# Designing a minibinder for a Gordonia DUF3168 protein

Our target is a DUF3168 domain-containing protein from Gordonia.

Target sequence: MTDTVVFPKVEAELVRVLGERLPGLPVAAQVRPQVIPESGCVLVLAVGGTGRTLALSQRLVQVFVWAGTASAAAALIEQVVAAVVDAGRDPAEKRVRGVGVAGEPSFNPDPDSSMPRYSATLILVVRGKPTG

Starting minibinder: SSEELKEELKEVAEEVLKEIEEALEKIKKGEEPDLDLTEEELEEMKKMVEEAIKNFTLENMKNLLMVFLAMMGQSPKAEEGFELLKKLIKENQ

A model of the two together, with the target as the first chain:
């Protein structure tokens, strides 16, 4: 047996975490949603990483949040960031750890929509899955 | 300065080693360690941390901080680890 570890897509882990902690919030991975609801939605996008061990991989993830007003988008991205940070501190969470903010939430207009958008960048650690 | 960073990283390493030893002790007691880490995975992490304090290469320092963030993410000290990692990335680019 080799000590091969498979790391699931970090976007999938964040879709799961956000679905558990902010139920009802639409969350897309990698690809911008075609329909953007005024009640809000989120896009998560893996943008890199800095290292790994046998079990752990450090990842950088960009988060985009739209809502019907700039004030609503700003409030929503703070809730999203807090939910992911809290997940990384929760003993019951087994796959996501050590969540921090690498880029603070900021206004990031979407060139393809008039709906306000904020973005942030998160650092986190993912626990990989041993093969076999 | 370089010496101040090394001192901070040695302190981080001491805390991480304590957490790794506590996780290894849980395995000896038949308890589940955090993140379902195995003895082999914990021993590898321990060796990586020990190497990092012997050789302060960029790679070793990043590895130390990654293990710290994973093991200490529930600690108030996690924010210090994020700041050190951001500083390291910035200074070595």
């Amino acid at each position: 047996m080799t000590d091969t570890v498979v790391f699931p897509k970090v976007e999938a882990e964040l879709v799961r975490v956000l679905g558990e902690r902010l139920p009802g919030l639409p969350v897309a991975a990698q690809v911008r949603p075609q329909v953007i609801p005024e009640s809000g939605c989120v896009l998560v996008l893996a943008v890199g990483g800095t290292g790994r061990t046998l079990a752990l991989s450090q990842r950088l993830v960009q988060v985009f949040v739209w809502a019907g007003t700039a004030s609503a988008a700003a409030a929503l991205i703070e809730q999203v960031v807090a939910a992911v940070v809290d997940a990384g501190r929760d003993p019951a969470e087994k796959r996501v750890r050590g969540v921090g903010v690498a880029g603070e939430p900021s206004f990031n207009p979407d060139p393809d929509s008039s709906m306000p958008r904020y973005s942030a960048t998160l650092i986190l650690v993912v626990r990989g899955k041993p093969t076999g | 300065s370089s010496e101040e960073l090394k001192e901070e990283l040695k302190e981080v390493a001491e805390e991480v080693l304590k957490e790794i030893e506590e996780a290894l002790e849980k395995i000896k007691k038949g308890e589940e360690p955090d993140l379902d880490l195995t003895e082999e995975e914990l021993e590898e992490m321990k060796k990586m941390v020990e190497e990092a304090i012997k050789n302060f290469t960029l790679e070793n320092m990043k590895n130390l901080l990654m293990v710290f963030l994973a093991m200490m993410g529930q600690s108030p000290k996690a924010e210090e680890g994020f700041e050190l990692l951001k500083k390291l990335i910035k200074e070595n680019q």

Every structure and binding effect here is a computer prediction, and none has been measured.

## Around the target's Arg127 and Ile123

We begin round 1 with Glu41Ile, in the binder's second helix. The glutamate rests against the target's Ala55 and forms a salt bridge with its Arg127. In the Glu41Ile variant, predicted recognition of the target is poorer than in the starting design, which remains the running best. The variant cannot be placed on the target with confidence, so we have no new contacts to read. The likely cost is the salt bridge, which an uncharged isoleucine cannot make.

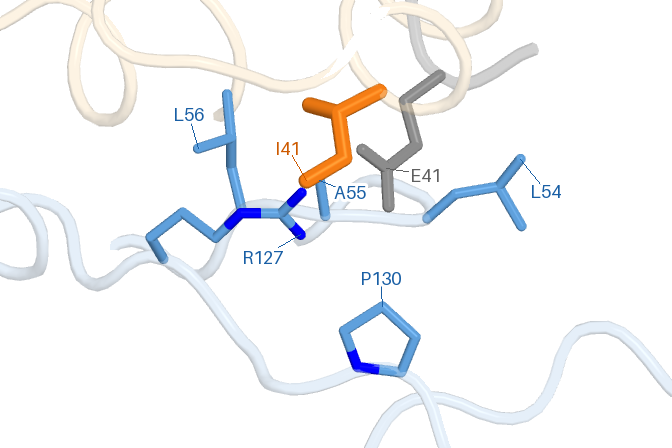
Glu41Ile laid onto the earlier design's pose, with the old side chain in gray, the new one in orange, and target residues including Ala55 and Arg127 in blue. In every panel, a dashed line is a polar contact in that particular model; the text goes by what most predictions agree on, which may be fewer bonds.

Round 2 takes us to the fourth helix for Leu85Trp. The leucine lies against the target's Ile123. The variant's modelled grip on the target is no tighter or looser than before, so we keep leucine. Tryptophan finds no lasting contact, while the binder's Leu65 comes to touch target Gln58. Either these changes offset each other, or position 85 contributes little.

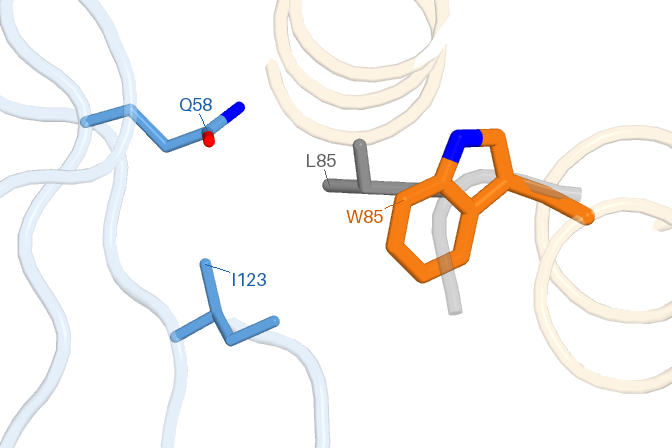
Leu85Trp with the target's Gln58 and Ile123.

## Beside the target's Thr53 and Gln58

Round 3 is Met48Leu, in the second helix, where methionine leans on the target's Thr53. For predicted binding to the target, Met48Leu is neutral, and we leave it behind. The shorter leucine only grazes Thr53. Elsewhere, binder Glu44 gains a hydrogen bond to the backbone of target Ala55, and binder Met66 loses touch with target Gly51.

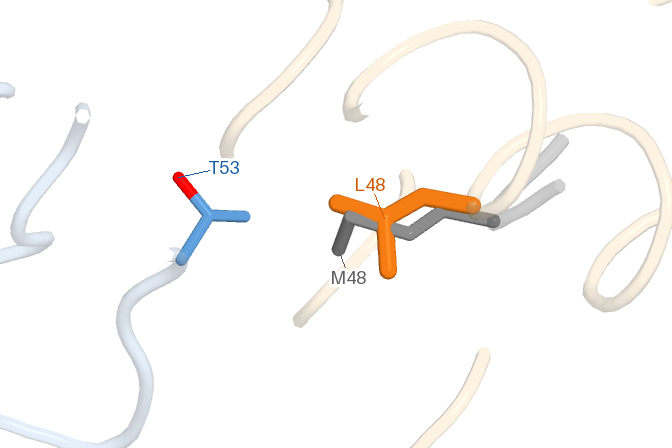
Met48Leu beside the target's Thr53, with the old binder laid onto the new pose.

In round 4 we try Leu65Met, in the third helix. This leucine has no consistent contact with the target. In the Leu65Met variant, computed recognition of the target is improved, and it becomes the running best. Methionine settles against the target's Gln58, plausibly because its longer, unbranched side chain reaches the surface more easily. Leu65 touched Gln58 in round 2 without a net gain, though, so how the side chain fits may matter more than contact alone.

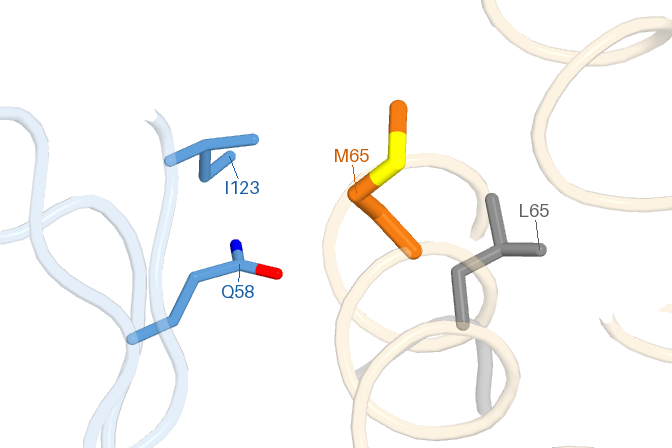
Leu65Met with the target's Gln58 and Ile123.

Round 5 repeats Met48Leu, now with Met65 in place and Met48 still against the target's Thr53. The predicted grip is no tighter or looser than before, and Met48 stays. Leucine again only brushes Thr53, while binder Glu44 moves against that threonine and binder Leu69 meets target Leu124. Close contact from position 48 seems dispensable, at least when other residues can adjust.

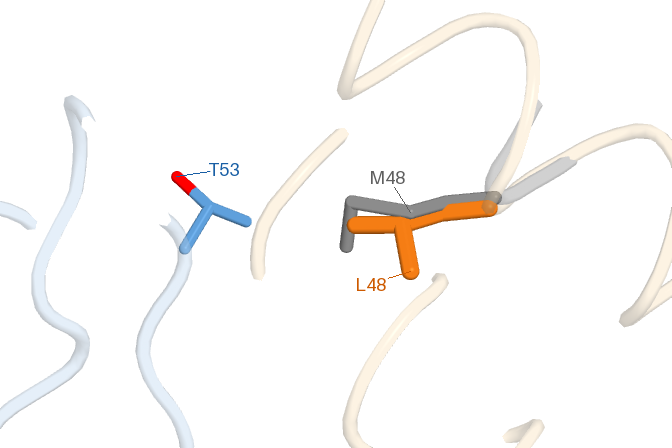
Met48Leu in the Met65 background, beside the target's Thr53.

Round 6 is Met66Leu, in the third helix. This methionine spreads across the target's Gly51, Arg52, Thr53, Leu56 and Gln58, and makes a backbone hydrogen bond to Gln58. For binding, Met66Leu is predicted to be neutral, so we retain methionine. Leucine gives up Gly51 but preserves the rest, hydrogen bond included. An aliphatic side chain of similar size can apparently do the same job.

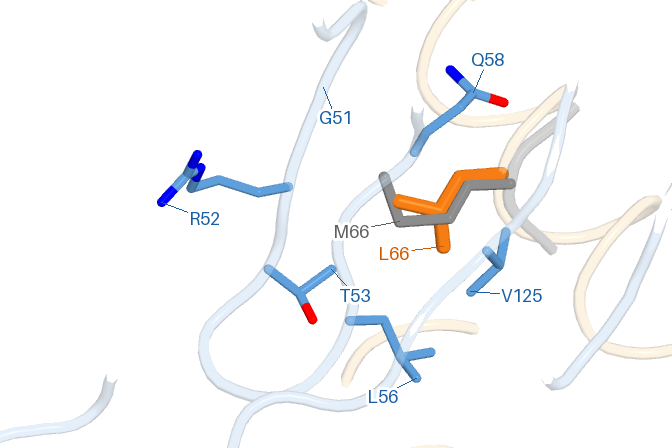
Met66Leu among the target's Gly51, Arg52, Thr53, Leu56, Gln58 and Val125.

## The loop facing the target's Arg89

For round 7 we turn to Gly73Leu, in the loop after the binder's third helix. The glycine makes only glancing contact with the target's Arg89. Modelled recognition is far poorer than in the running best, and we drop the substitution. Yet leucine rests against Arg89, and binder Asp36 gains a backbone hydrogen bond to target Arg97, so the contacts do not explain the loss. Perhaps the loop needs a backbone shape that glycine allows, or has too little room for leucine.

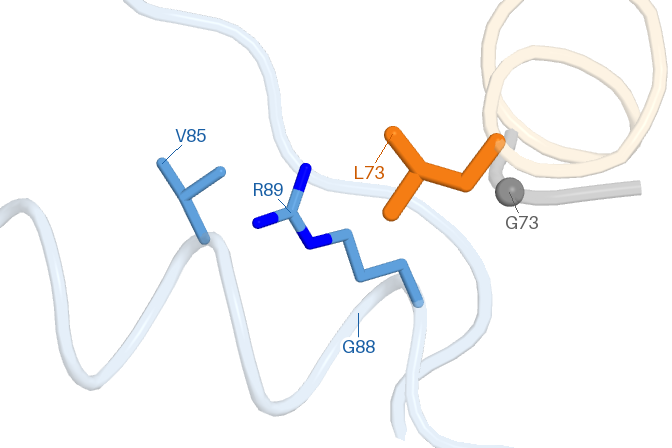
Gly73Leu with the target's Val85, Gly88 and Arg89.

## Along the target's Thr53 to Leu56

Round 8 is Glu40Gln, in the second helix, where the glutamate just skims the target's Met1 and Leu54. The variant's computed grip is no tighter or looser than before, and we keep Glu40. Glutamine has only a faint contact with Leu54. With no salt bridge to lose here, removing the charge probably costs little.

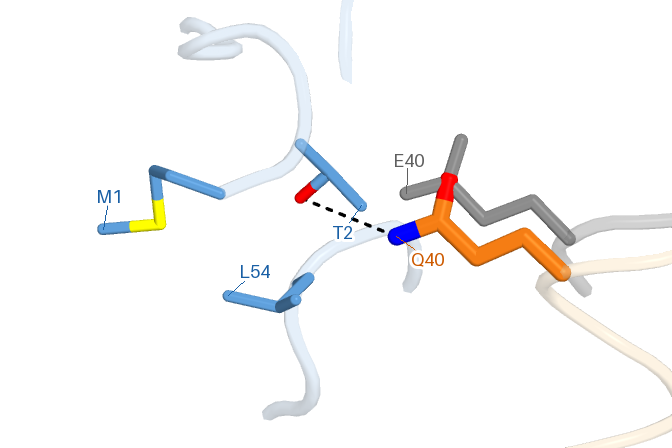
Glu40Gln near the target's Met1, Thr2 and Leu54.

Round 9 makes the same exchange one turn along, Glu44Gln. This glutamate hydrogen-bonds to the target's Thr53 and to the backbone of Leu54, and also lies against Leu54. For predicted binding, Glu44Gln is neutral, so Glu44 remains. Glutamine keeps the hydrogen bond to Thr53 but lets go of Leu54. An amide can accept a hydrogen bond as a carboxylate does, and that may be enough here.

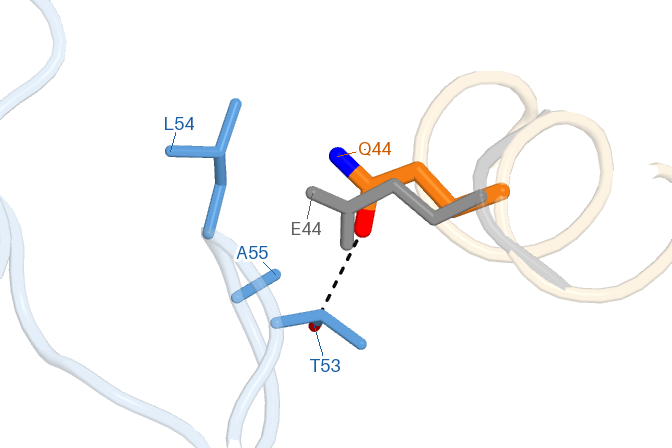
Glu44Gln with the target's Thr53, Leu54 and Ala55.

Round 10 brings Ala70Ser, in the third helix. The alanine lightly touches the target's Leu56, Arg97 and Val125. In the Ala70Ser variant, predicted recognition is equal to that of the running best, and we stay with alanine. Serine makes the same light contacts, while binder Met66 slips off target Thr53. The hydroxyl finds no hydrogen-bond partner on the target, but seems small enough to be tolerated.

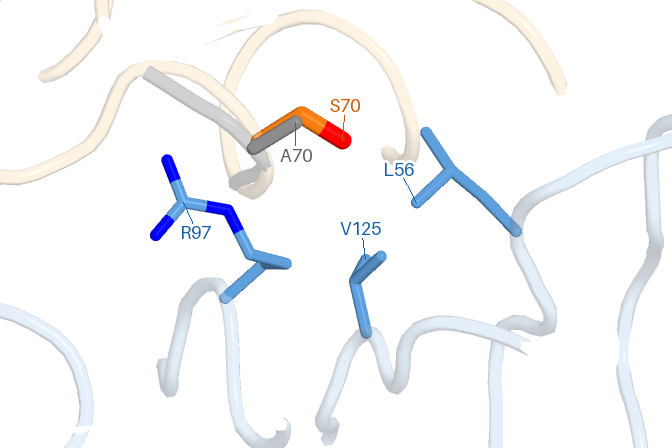
Ala70Ser with the target's Leu56, Arg97 and Val125.

In round 11 we try Glu40Leu, again replacing the glutamate that skims the target's Met1 and Leu54. The modelled grip is no tighter or looser than before, and the running best stands. Leucine rests on target Ala55. Binder Leu69 and Met72 pick up target Leu124 and Gly98 respectively, while binder Met66 loses target Arg52. Charged, polar and hydrophobic side chains fare alike at position 40, which suggests that it is peripheral.

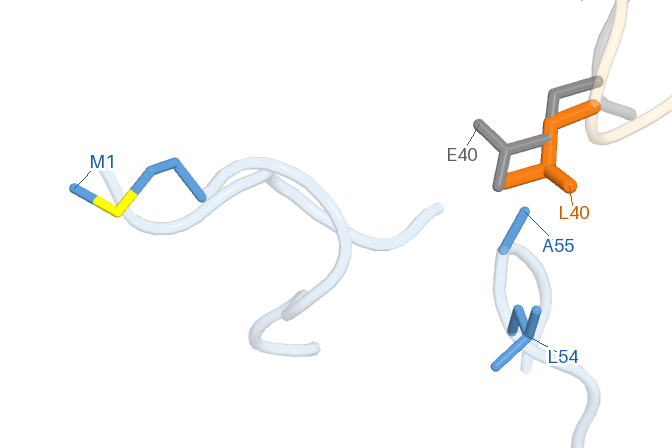
Glu40Leu near the target's Met1, Leu54 and Ala55.

Round 12 is Met66Trp, replacing the methionine that spans the target's Gly51, Arg52, Thr53, Leu56 and Gln58, with its backbone hydrogen bond to Gln58. For binding, Met66Trp is predicted to be strongly detrimental, and we discard it. Tryptophan touches all those residues and adds Ser57, but the hydrogen bond disappears. The binder's Glu44 also loses its hydrogen bond to Thr53, Met48 leaves Thr53, and Met65 leaves Gln58. The large, rigid ring probably pushes its neighbors off the target.

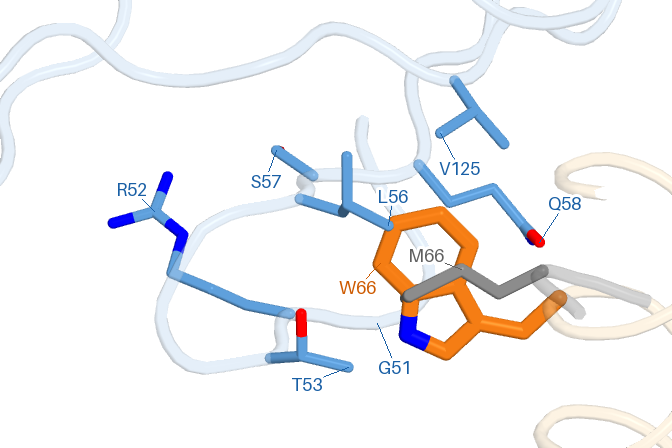
Met66Trp among the target's Gly51, Arg52, Thr53, Leu56, Ser57, Gln58 and Val125.

Round 13 tests Glu41Met. In the running best, Glu41 lies against the target's Leu56 and forms its salt bridge with Arg127. Computed recognition is poorer in the variant, so the glutamate stays. Methionine fits against Ala55, Leu56 and Arg127, but offers the arginine no opposite charge. Taken with isoleucine in round 1, this suggests that hydrophobic contact cannot replace the salt bridge.

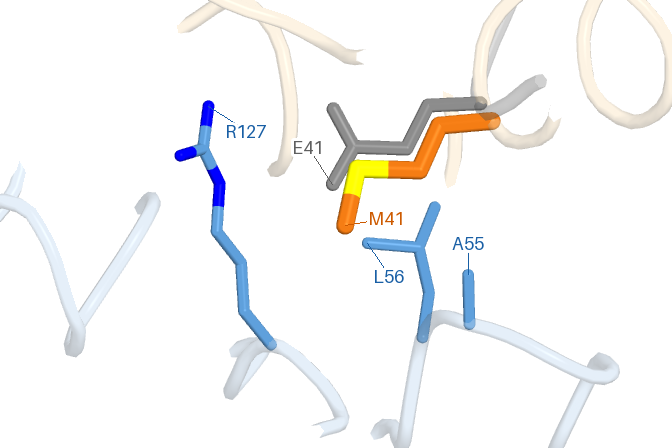
Glu41Met with the target's Ala55, Leu56 and Arg127.

## Across the target's strands

Round 14 is Lys62Met, in the third helix, where lysine makes a backbone hydrogen bond to the target's Gln58. The variant's predicted grip is tighter than before, and this is our new running best, carrying Met62 and Met65. Methionine preserves the hydrogen bond and also lies against target Thr50, while binder Asp36 gains a backbone hydrogen bond to target Arg97. Methionine offers much of lysine's reach without a charge to keep hydrated, which may let it sit more comfortably on the strand.

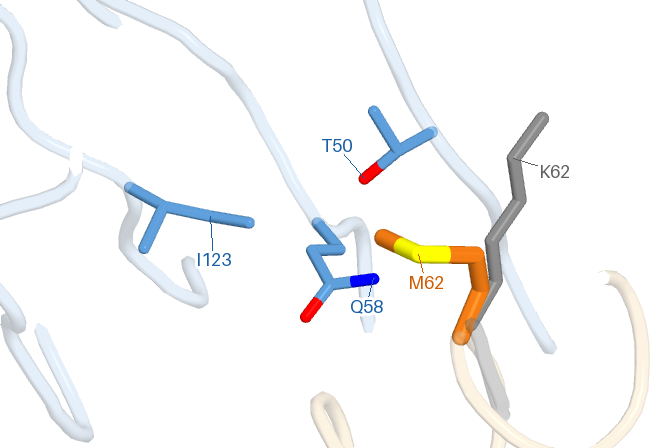
Lys62Met with the target's Thr50, Gln58 and Ile123.

Round 15 is Met66Tyr. The methionine now touches the target's Gly51, Arg52, Leu56 and Gln58, still with its backbone hydrogen bond to Gln58. For modelled binding, Met66Tyr is detrimental, and we keep methionine. Tyrosine retains that bond, adds one to Thr53, and lies against Thr53, Leu56, Gln58 and Val125. But look at its binder neighbors: Met48 leaves Thr53, Met65 leaves Gln58, and Met62 loses its hydrogen bond to Gln58. As with tryptophan, the ring seems to make its contacts at their expense, which leucine did not.

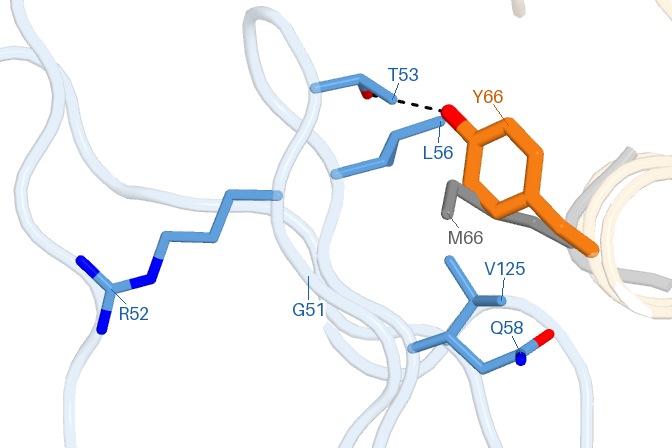
Met66Tyr among the target's Gly51, Arg52, Thr53, Leu56, Gln58 and Val125.

In round 16 we try Leu69Val, also in the third helix. The leucine rests on the target's Gln58, Val99, Ile123 and Val125. Predicted recognition is improved over the running best, and we carry Val69 forward. Valine trades Gln58 for Gly98 and keeps the hydrophobic partners. Binder Leu37 now meets target Arg97, binder Ala70 makes a backbone hydrogen bond to it, and binder Met66 reaches target Val125.

There are losses too. Binder Asp36 gives up a salt bridge with target Lys94 and its backbone hydrogen bond to Arg97, and binder Phe82 leaves target Ile123. On balance, the smaller side chain may let the helix settle closer to the strands.

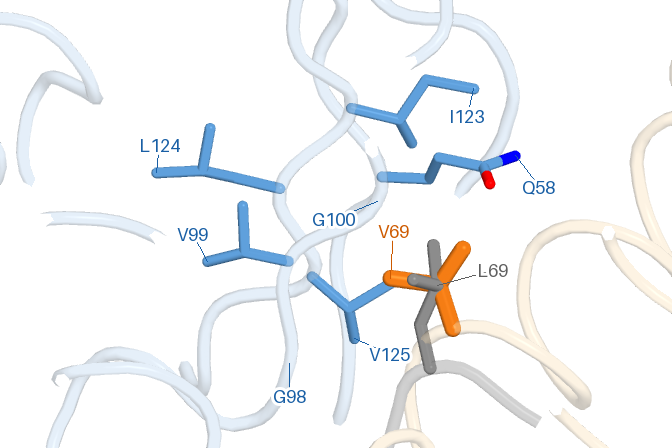
Leu69Val with the target's Gln58, Gly98, Val99, Ile123 and Val125.

Round 17 revisits Glu44Gln. The glutamate lies against the target's Thr53 and Leu54, hydrogen-bonding to Thr53 and to the Leu54 backbone. The computed grip is no tighter or looser than before, so we keep Glu44. Glutamine again holds only the hydrogen bond to Thr53, suggesting that neither the charge nor the Leu54 contacts are essential.

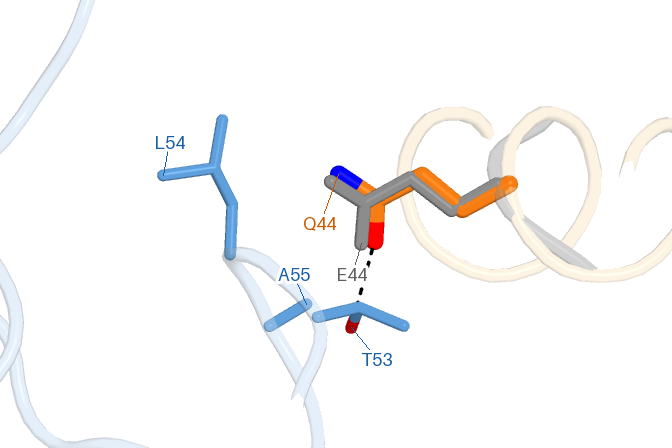
Glu44Gln in the Val69 background, with the target's Thr53, Leu54 and Ala55.

## The interface as a whole

Our best design overall combines Lys62Met, Leu65Met and Leu69Val, all in the third helix. It is predicted to bind far better than the starting design, and its interface is modelled with confidence.

Final minibinder: SSEELKEELKEVAEEVLKEIEEALEKIKKGEEPDLDLTEEELEEMKKMVEEAIKNFTLENMMNLMMVFVAMMGQSPKAEEGFELLKKLIKENQ

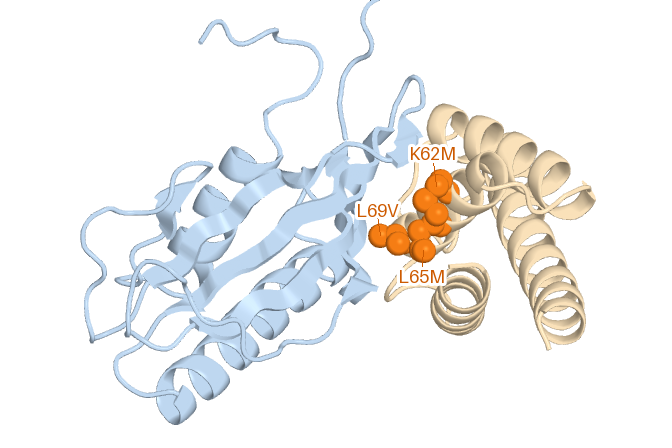
The whole final complex, with the target in pale blue, the binder in pale orange, and the side chains that differ from the start as orange spheres.

So what does this target want? The predictions favor a helix laid across its strands, presenting uncharged side chains of modest size. Flexible methionines suit binder positions 62 and 65, beside the target's Gln58. Position 66 takes methionine or leucine over the target's Arg52, Thr53 and Gln58, and a compact valine at 69 suits the hydrophobic patch of Val99, Ile123 and Val125.

Around that core, the predictions favor glutamate at binder position 41, opposite the target's Arg127, and glycine at 73. Position 44 accepts glutamate or glutamine, either of which hydrogen-bonds to target Thr53. Positions 40, 48, 70 and 85 tolerate the substitutions tried without gaining from them. In the final model, binder Asp36 and Glu79 form salt bridges with target Arg97 and Arg89, and binder Phe82 and Lys86 meet the target's stretch from Gly100 to Ala102, but no substitution tests their importance.

The predictions argue against hydrophobic replacements for the binder's Glu41, leucine at 73, and aromatic rings at 66. On this surface, they favor a side chain that fits while leaving its neighbors room to reach the target.